# Side-chain substitutions in a minibinder against a Giardia E2 enzyme

The target is the ubiquitin-conjugating enzyme E2 from Giardia intestinalis.

Target sequence: MSISRLQSEFKRLQLMPPRYMFVDFDGIDLSEWEICMIGPASSPYEACLFHVHLSIGREYPISPPTITFNSRILHPNISDRGLVCPNLVNKDWTHTMGIQDLMELLQDILLTPRMEKAYLMDICAARLYASDVRALTQEMAKMSS

Starting binder: MTREDLAKLRYLNFKAFLAAIKVVLEKYEPGSPESKKAKKEIDKLYDEADEIITKAVLEEEKK

A model of the two together, with the target as the first chain:
Amino acid sequence: MSISRLQSEFKRLQLMPPRYMFVDFDGIDLSEWEICMIGPASSPYEACLFHVHLSIGREYPISPPTITFNSRILHPNISDRGLVCPNLVNKDWTHTMGIQDLMELLQDILLTPRMEKAYLMDICAARLYASDVRALTQEMAKMSS
Amino acid sequence: MTREDLAKLRYLNFKAFLAAIKVVLEKYEPGSPESKKAKKEIDKLYDEADEIITKAVLEEEKK
């Protein structure tokens, strides 16, 4: 684990976070990150507040972090326990990428869930997204209130 | 301004945005014309502040 790399990423993301996202922890334990994000406009997650946890492994940045939503979410690529699909996180990961790239991935999959079978982590959410997105939006609104 | 101050402004802008959105969601039906108008105004203010902070960060990096 490169602590100096993570320190640089943390300081940069406090100053220049992706839009509608924020790194929400004190930076003392850089192996465990807390991020707040607002669901993208024009998605079932619009205006929803999510708390997301990143667990940074010892082989970072060779291996990407594990990403877990601590907030309840109904999403095809996120398990009922909040785990973001590891296949999806690893798909295009390279050692030159960082936490900002993962934050942008989270925005992308909330806006456009990945419906390929290899990336599905919640079949019920996937069926709802594919057949009745208004119902998904209503369920998300109830969960966020 | 220091970089620490600018990071605090980012945090405060984000928190103010969250508080404003919460009020809108409590007061208006989701998707109503009133909710959409209020959210658009809140988004605009957040974005304008965010751009000002971004400019200040970039100028601090030139020093």

All structures and binding effects described here are predicted by computation, and none has been measured.

## 1. Y11->E and L18->A

With Y11->E and L18->A in the binder's first helix, the modelled interface improves over the start. Glutamate lies against target F22, as tyrosine did. Alanine only grazes target I38, where leucine covered both I38 and L49. However, binder F14 now reaches target M37 and L49, and binder I21 meets target A47. The smaller residue may let the helix settle closer, though neither substitution is tested alone. Both are carried forward.

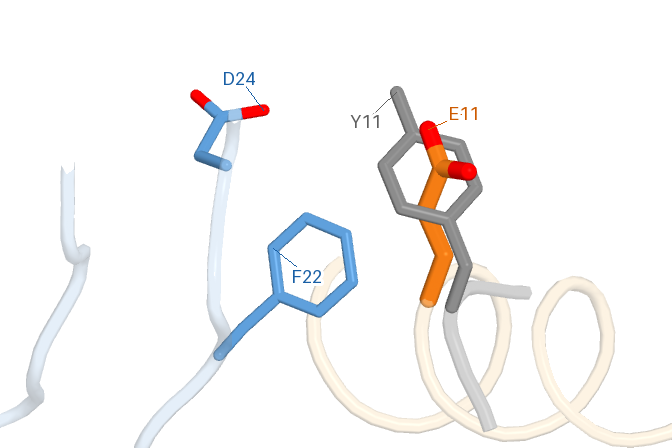
Binder Y11->E, with the old side chain in gray, the new one in orange, and target F22 and D24 in blue. Throughout, dashed lines are the polar contacts of just the one model drawn; a bond that most other predictions lack is treated as absent in the text.

## 2. E11->M and T54->I

Combining E11->M with T54->I, in the second helix, sends computed binding sharply down. Methionine still touches target F22, but isoleucine loses threonine's contact with target M16. Also gone are binder Y46's hydrogen bond to the target Y20 backbone and binder E61's salt bridge to target R12. These losses suggest a disturbed second helix, and the substitutions are dropped.

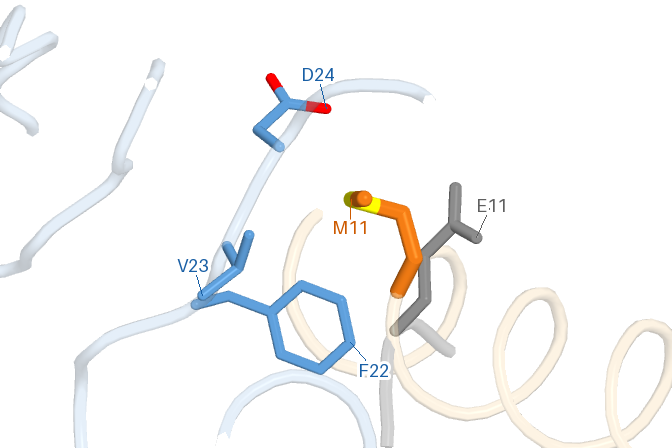
Binder E11->M beside target F22, V23 and D24.

## 3. R10->I and Y46->L

The design with R10->I and Y46->L ranks far worse than design 1, the best design so far. Binder R10 had hydrogen-bonded to the backbone of target L15, and binder Y46 to that of target Y20. Neither aliphatic replacement can make such a bond. This may explain the result, but the variant cannot be placed reliably on the target.

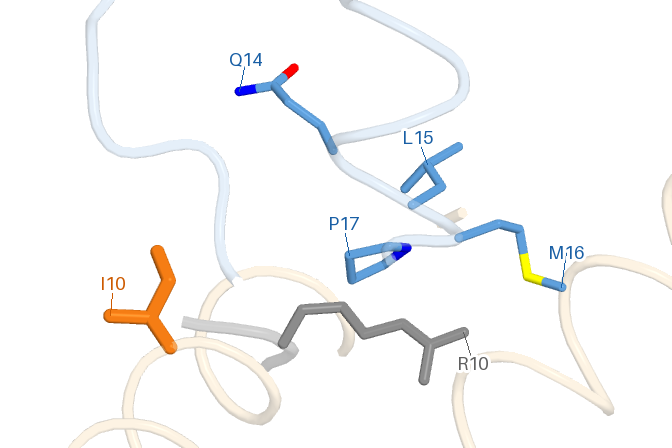
Binder R10->I, overlaid on the earlier design's pose, near target Q14, L15, M16 and P17.

## 4. A18->L and E61->I

Together, A18->L and E61->I are expected to hurt badly. Leucine regains its contacts with target I38 and L49, while isoleucine, near the end of the second helix, gives up the salt bridge to target R12. The lost charge pair could be responsible, as could renewed bulk at binder position 18. Neither change is kept.

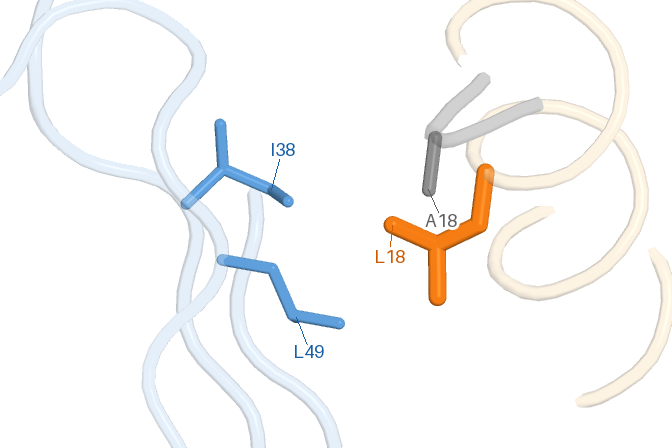
Binder A18->L facing target I38 and L49.

## 5. R3->H and E11->D

For R3->H with E11->D, the predicted effect is strongly negative. Histidine keeps arginine's contact with target L15 and adds target K11. Aspartate still touches target F22, but its carboxylate sits close to target D24. Repulsion between the two acids is a plausible cause, and design 1 stands.

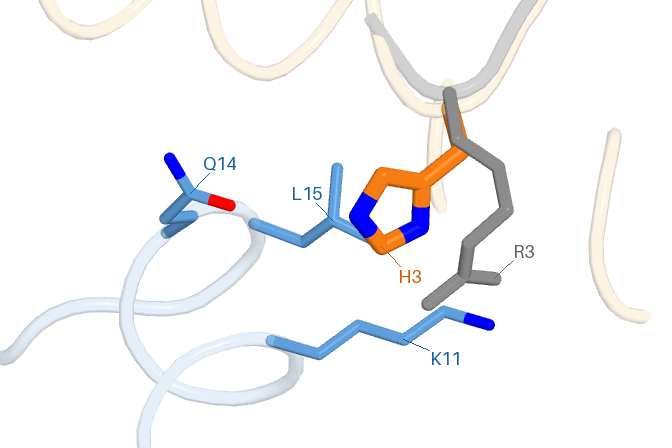
Binder R3->H near target K11, Q14 and L15.

## 6. S35->F

The single substitution S35->F makes computed binding go up substantially. Serine, early in the second helix, had no stable partner, whereas the larger phenylalanine reaches target A47. Other binder residues also gain contacts: I21 with target I38, L25 with A47, and P30 with A141. This wider hydrophobic patch appears to outweigh a lost hydrogen bond between binder D43 and target Y20. This becomes the best design so far.

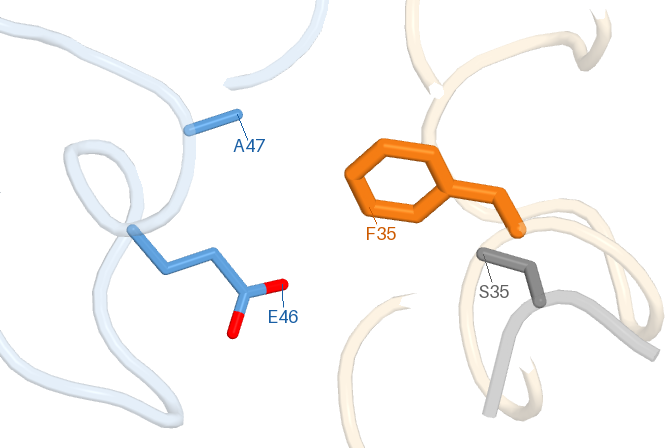
Binder S35->F beside target E46 and A47.

## 7. F14->R and T54->W

With F14->R and T54->W, the design ranks far worse and is set aside. No dependable pose emerges, so only the old contacts offer clues. Binder F14 had nestled among target Y20, M21, F22, C36, M37, I38 and L49, a nonpolar site where arginine's charge is probably costly. Tryptophan may also be too large beside target M16.

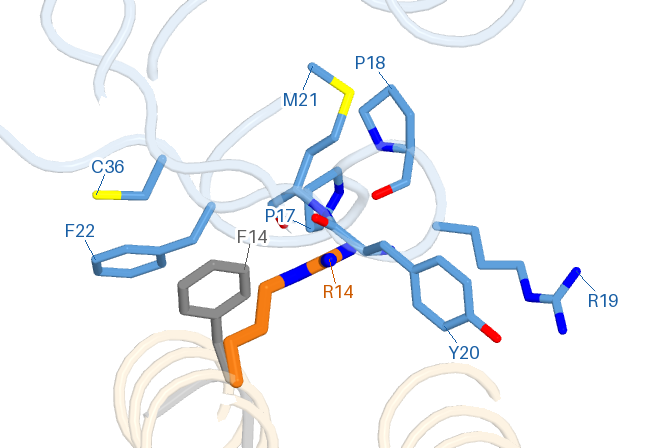
Binder F14->R, overlaid on the earlier design's pose, near target Y20, M21, F22 and C36.

## 8. R3->L

Computed binding is essentially unchanged by R3->L. In design 6, arginine touches target K11 and L15 and hydrogen-bonds to the K11 backbone. Leucine retains only the L15 contact, which suggests that the K11 interactions add little. The binder keeps R3.

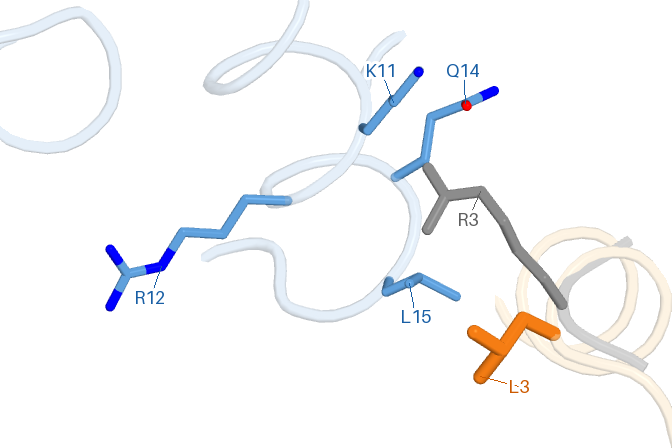
Binder R3->L near target K11, R12, Q14 and L15.

## 9. T54->I

On its own, T54->I has a large negative predicted effect. Threonine had rested against target M16, and the variant's placement is too uncertain to assign contacts. Both residues are beta-branched, so the added bulk or the missing hydroxyl may matter. This substitution could also account for much of the decline in design 2. T54 stays.

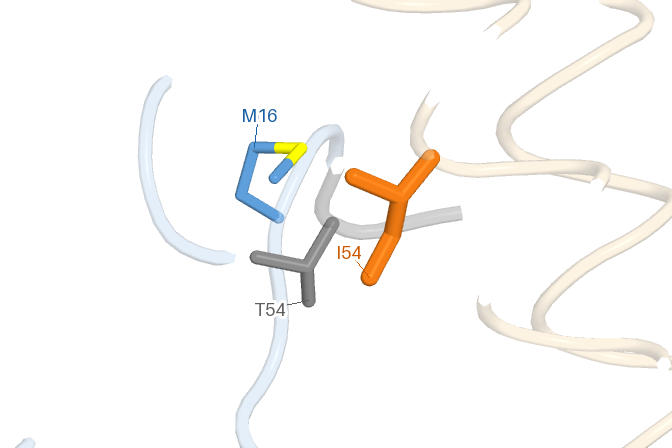
Binder T54->I next to target M16.

## 10. R3->K

The R3->K design ranks about level with design 6, which remains the best design so far. Lysine preserves the positive charge but, like leucine, touches only target L15. Since charged and neutral residues fare alike, charge seems unimportant at this position.

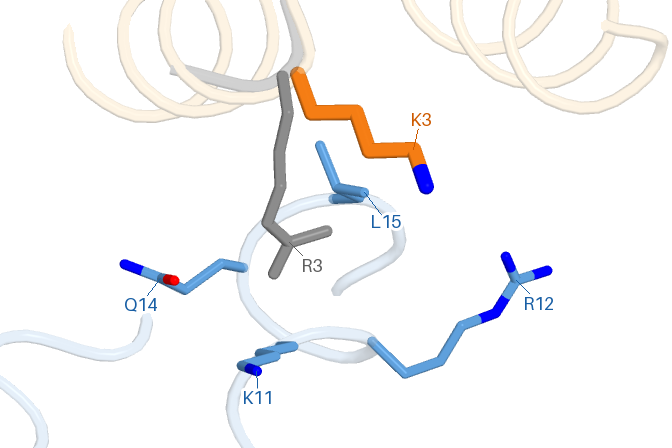
Binder R3->K alongside target K11, R12, Q14 and L15.

## 11. I21->A and L25->M

Pairing I21->A with L25->M in the first helix is expected to help. Alanine lets go of target I38 but holds A47. Methionine extends beyond leucine's A47 contact to target C48 and A141. Binder K39 gains a salt bridge with target E46 and touches A47, which binder F35 leaves, and binder D43 gains a backbone hydrogen bond with target Y20. A small residue one turn from a long, flexible one may fit this surface more closely. Both substitutions are carried forward.

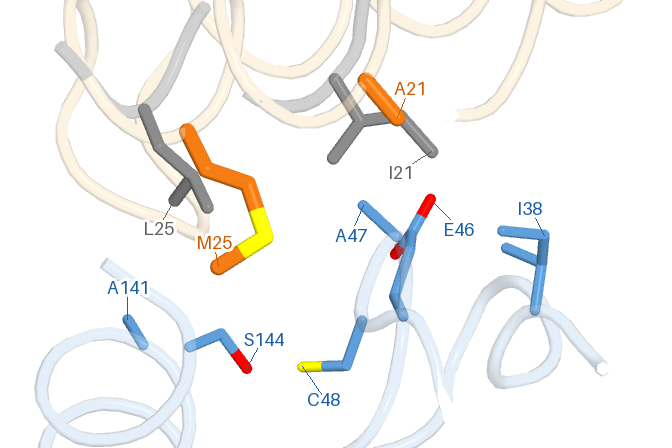
Binder I21->A and L25->M with target I38, A47, C48 and A141.

## 12. Y46->F and E61->D

The modelled interface deteriorates severely with Y46->F and E61->D. The binder adopts a different pose, in which phenylalanine touches target R19, Y20 and F22 but has no hydroxyl to bond with the Y20 backbone. Aspartate, shorter than glutamate, loses the salt bridge to target R12. Either loss could matter, however conservative the substitutions look, and both are dropped.

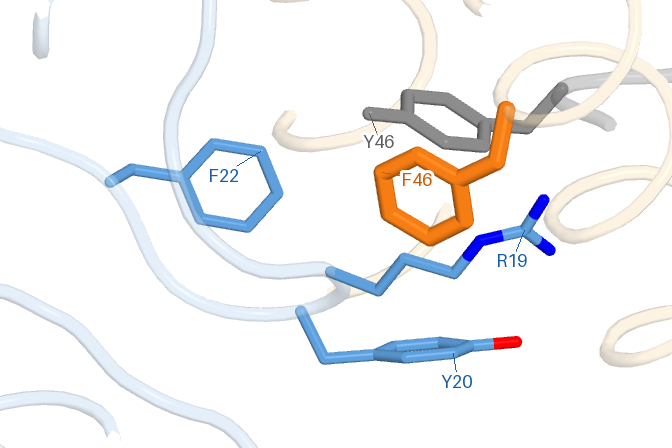
Binder Y46->F near target R19, Y20 and F22, with the old binder overlaid on the new pose.

## 13. K39->N and D43->L

After K39->N and D43->L, computed binding goes down relative to design 11. Asparagine trades the salt bridge with target E46 for a hydrogen bond and no longer reaches target A47. Leucine lies against target Y20, but the backbone hydrogen bond is gone. The new packing apparently fails to repay the weakened polar interactions.

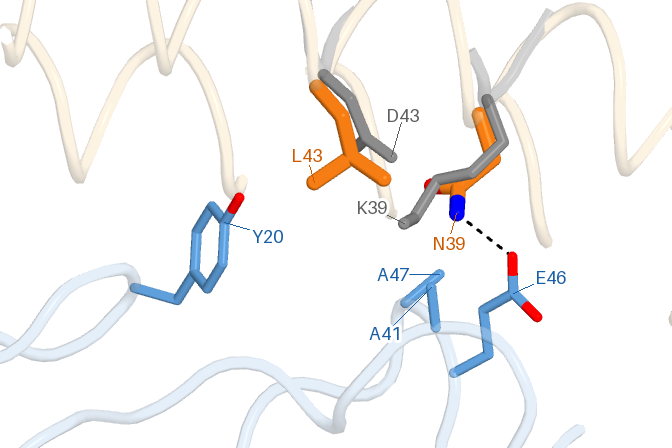
Binder K39->N and D43->L near target Y20, A41, E46 and A47.

## 14. Y46->L

Y46->L alone ranks far worse than the best design so far. Leucine touches target R19 and Y20 in a different pose, without the hydrogen bond to the Y20 backbone. Design 12 also loses this bond and changes pose, so the tyrosine hydroxyl plausibly helps position the binder.

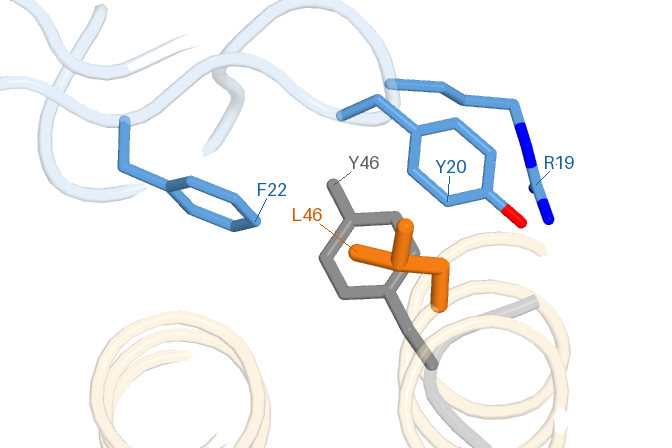
Binder Y46->L beside target R19, Y20 and F22, with the old binder superposed on the new pose.

## 15. M25->I and D43->M

M25->I with D43->M is expected to hurt greatly. Isoleucine touches target S144 instead of A47, C48 and A141, while the new methionine spreads over target Y20, A41, E46 and A47. The binder shifts, and its F14 and F17 both lose target Y20. The new contacts seem to come at the expense of the central packing, and design 11 is retained.

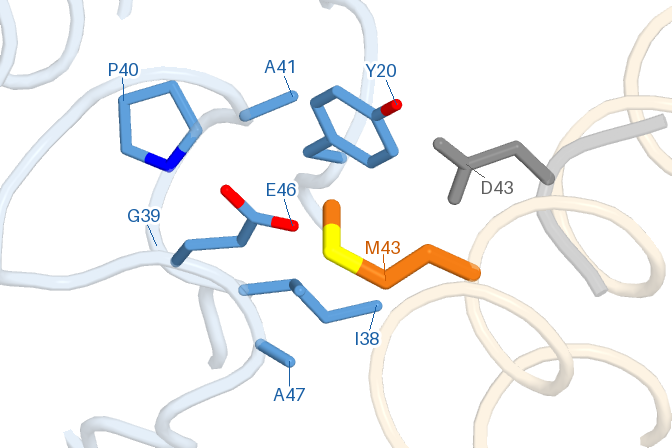
Binder D43->M among target Y20, A41, E46 and A47.

## 16. F14->Y and E61->K

With F14->Y and E61->K, computed binding goes down steeply. Tyrosine hydrogen-bonds to the target M37 backbone and keeps phenylalanine's contacts except target L49. Lysine reverses the charge facing target R12 and loses that salt bridge. Binder M25 also loses target C48, and binder D43 its bond with target Y20. The charge reversal is a likely contributor, but its effect cannot be separated from the tyrosine's.

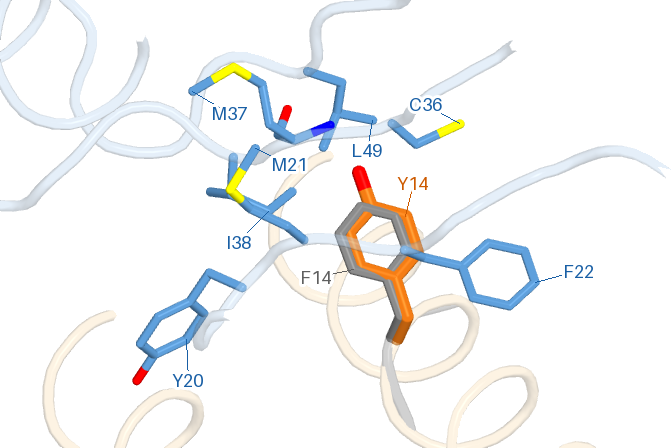
Binder F14->Y among target Y20, F22, M37, I38 and L49.

## What the predictions favor

Design 11 is the best overall and ranks far better than the start. It carries Y11->E, L18->A, I21->A, L25->M and S35->F.

Final binder: MTREDLAKLRELNFKAFAAAAKVVMEKYEPGSPEFKKAKKEIDKLYDEADEIITKAVLEEEKK

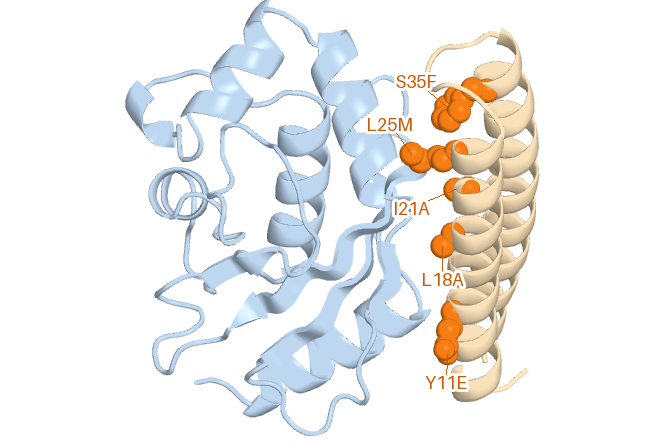
The final complex, with the target in pale blue, the binder in pale orange, and side chains that differ from the start as orange spheres.

The predictions favor a hydrophobic center, with binder F14 against the target's nonpolar strands and binder F17 on target Y20 and I38. Nearby, they favor alanines at binder positions 18 and 21 and a methionine at 25 reaching target A47, C48 and A141, although each arrives as part of a pair. Phenylalanine at 35, finally resting on target E46, gives the only predicted gain traceable to one substitution.

Around this center, the preferred side chains are polar. Binder R10 and Y46 hydrogen-bond to the target backbone, while binder K39, D47 and E61 pair with target E46, R19 and R12, respectively. Threonine suits binder position 54 beside target M16, and position 3 accepts arginine, lysine or leucine.

The clearest substitutions to avoid are T54->I and Y46->L. Paired changes also argue, less directly, against replacing binder F14 or E61, placing aspartate at 11 near target D24, or putting a large hydrophobic residue at 43.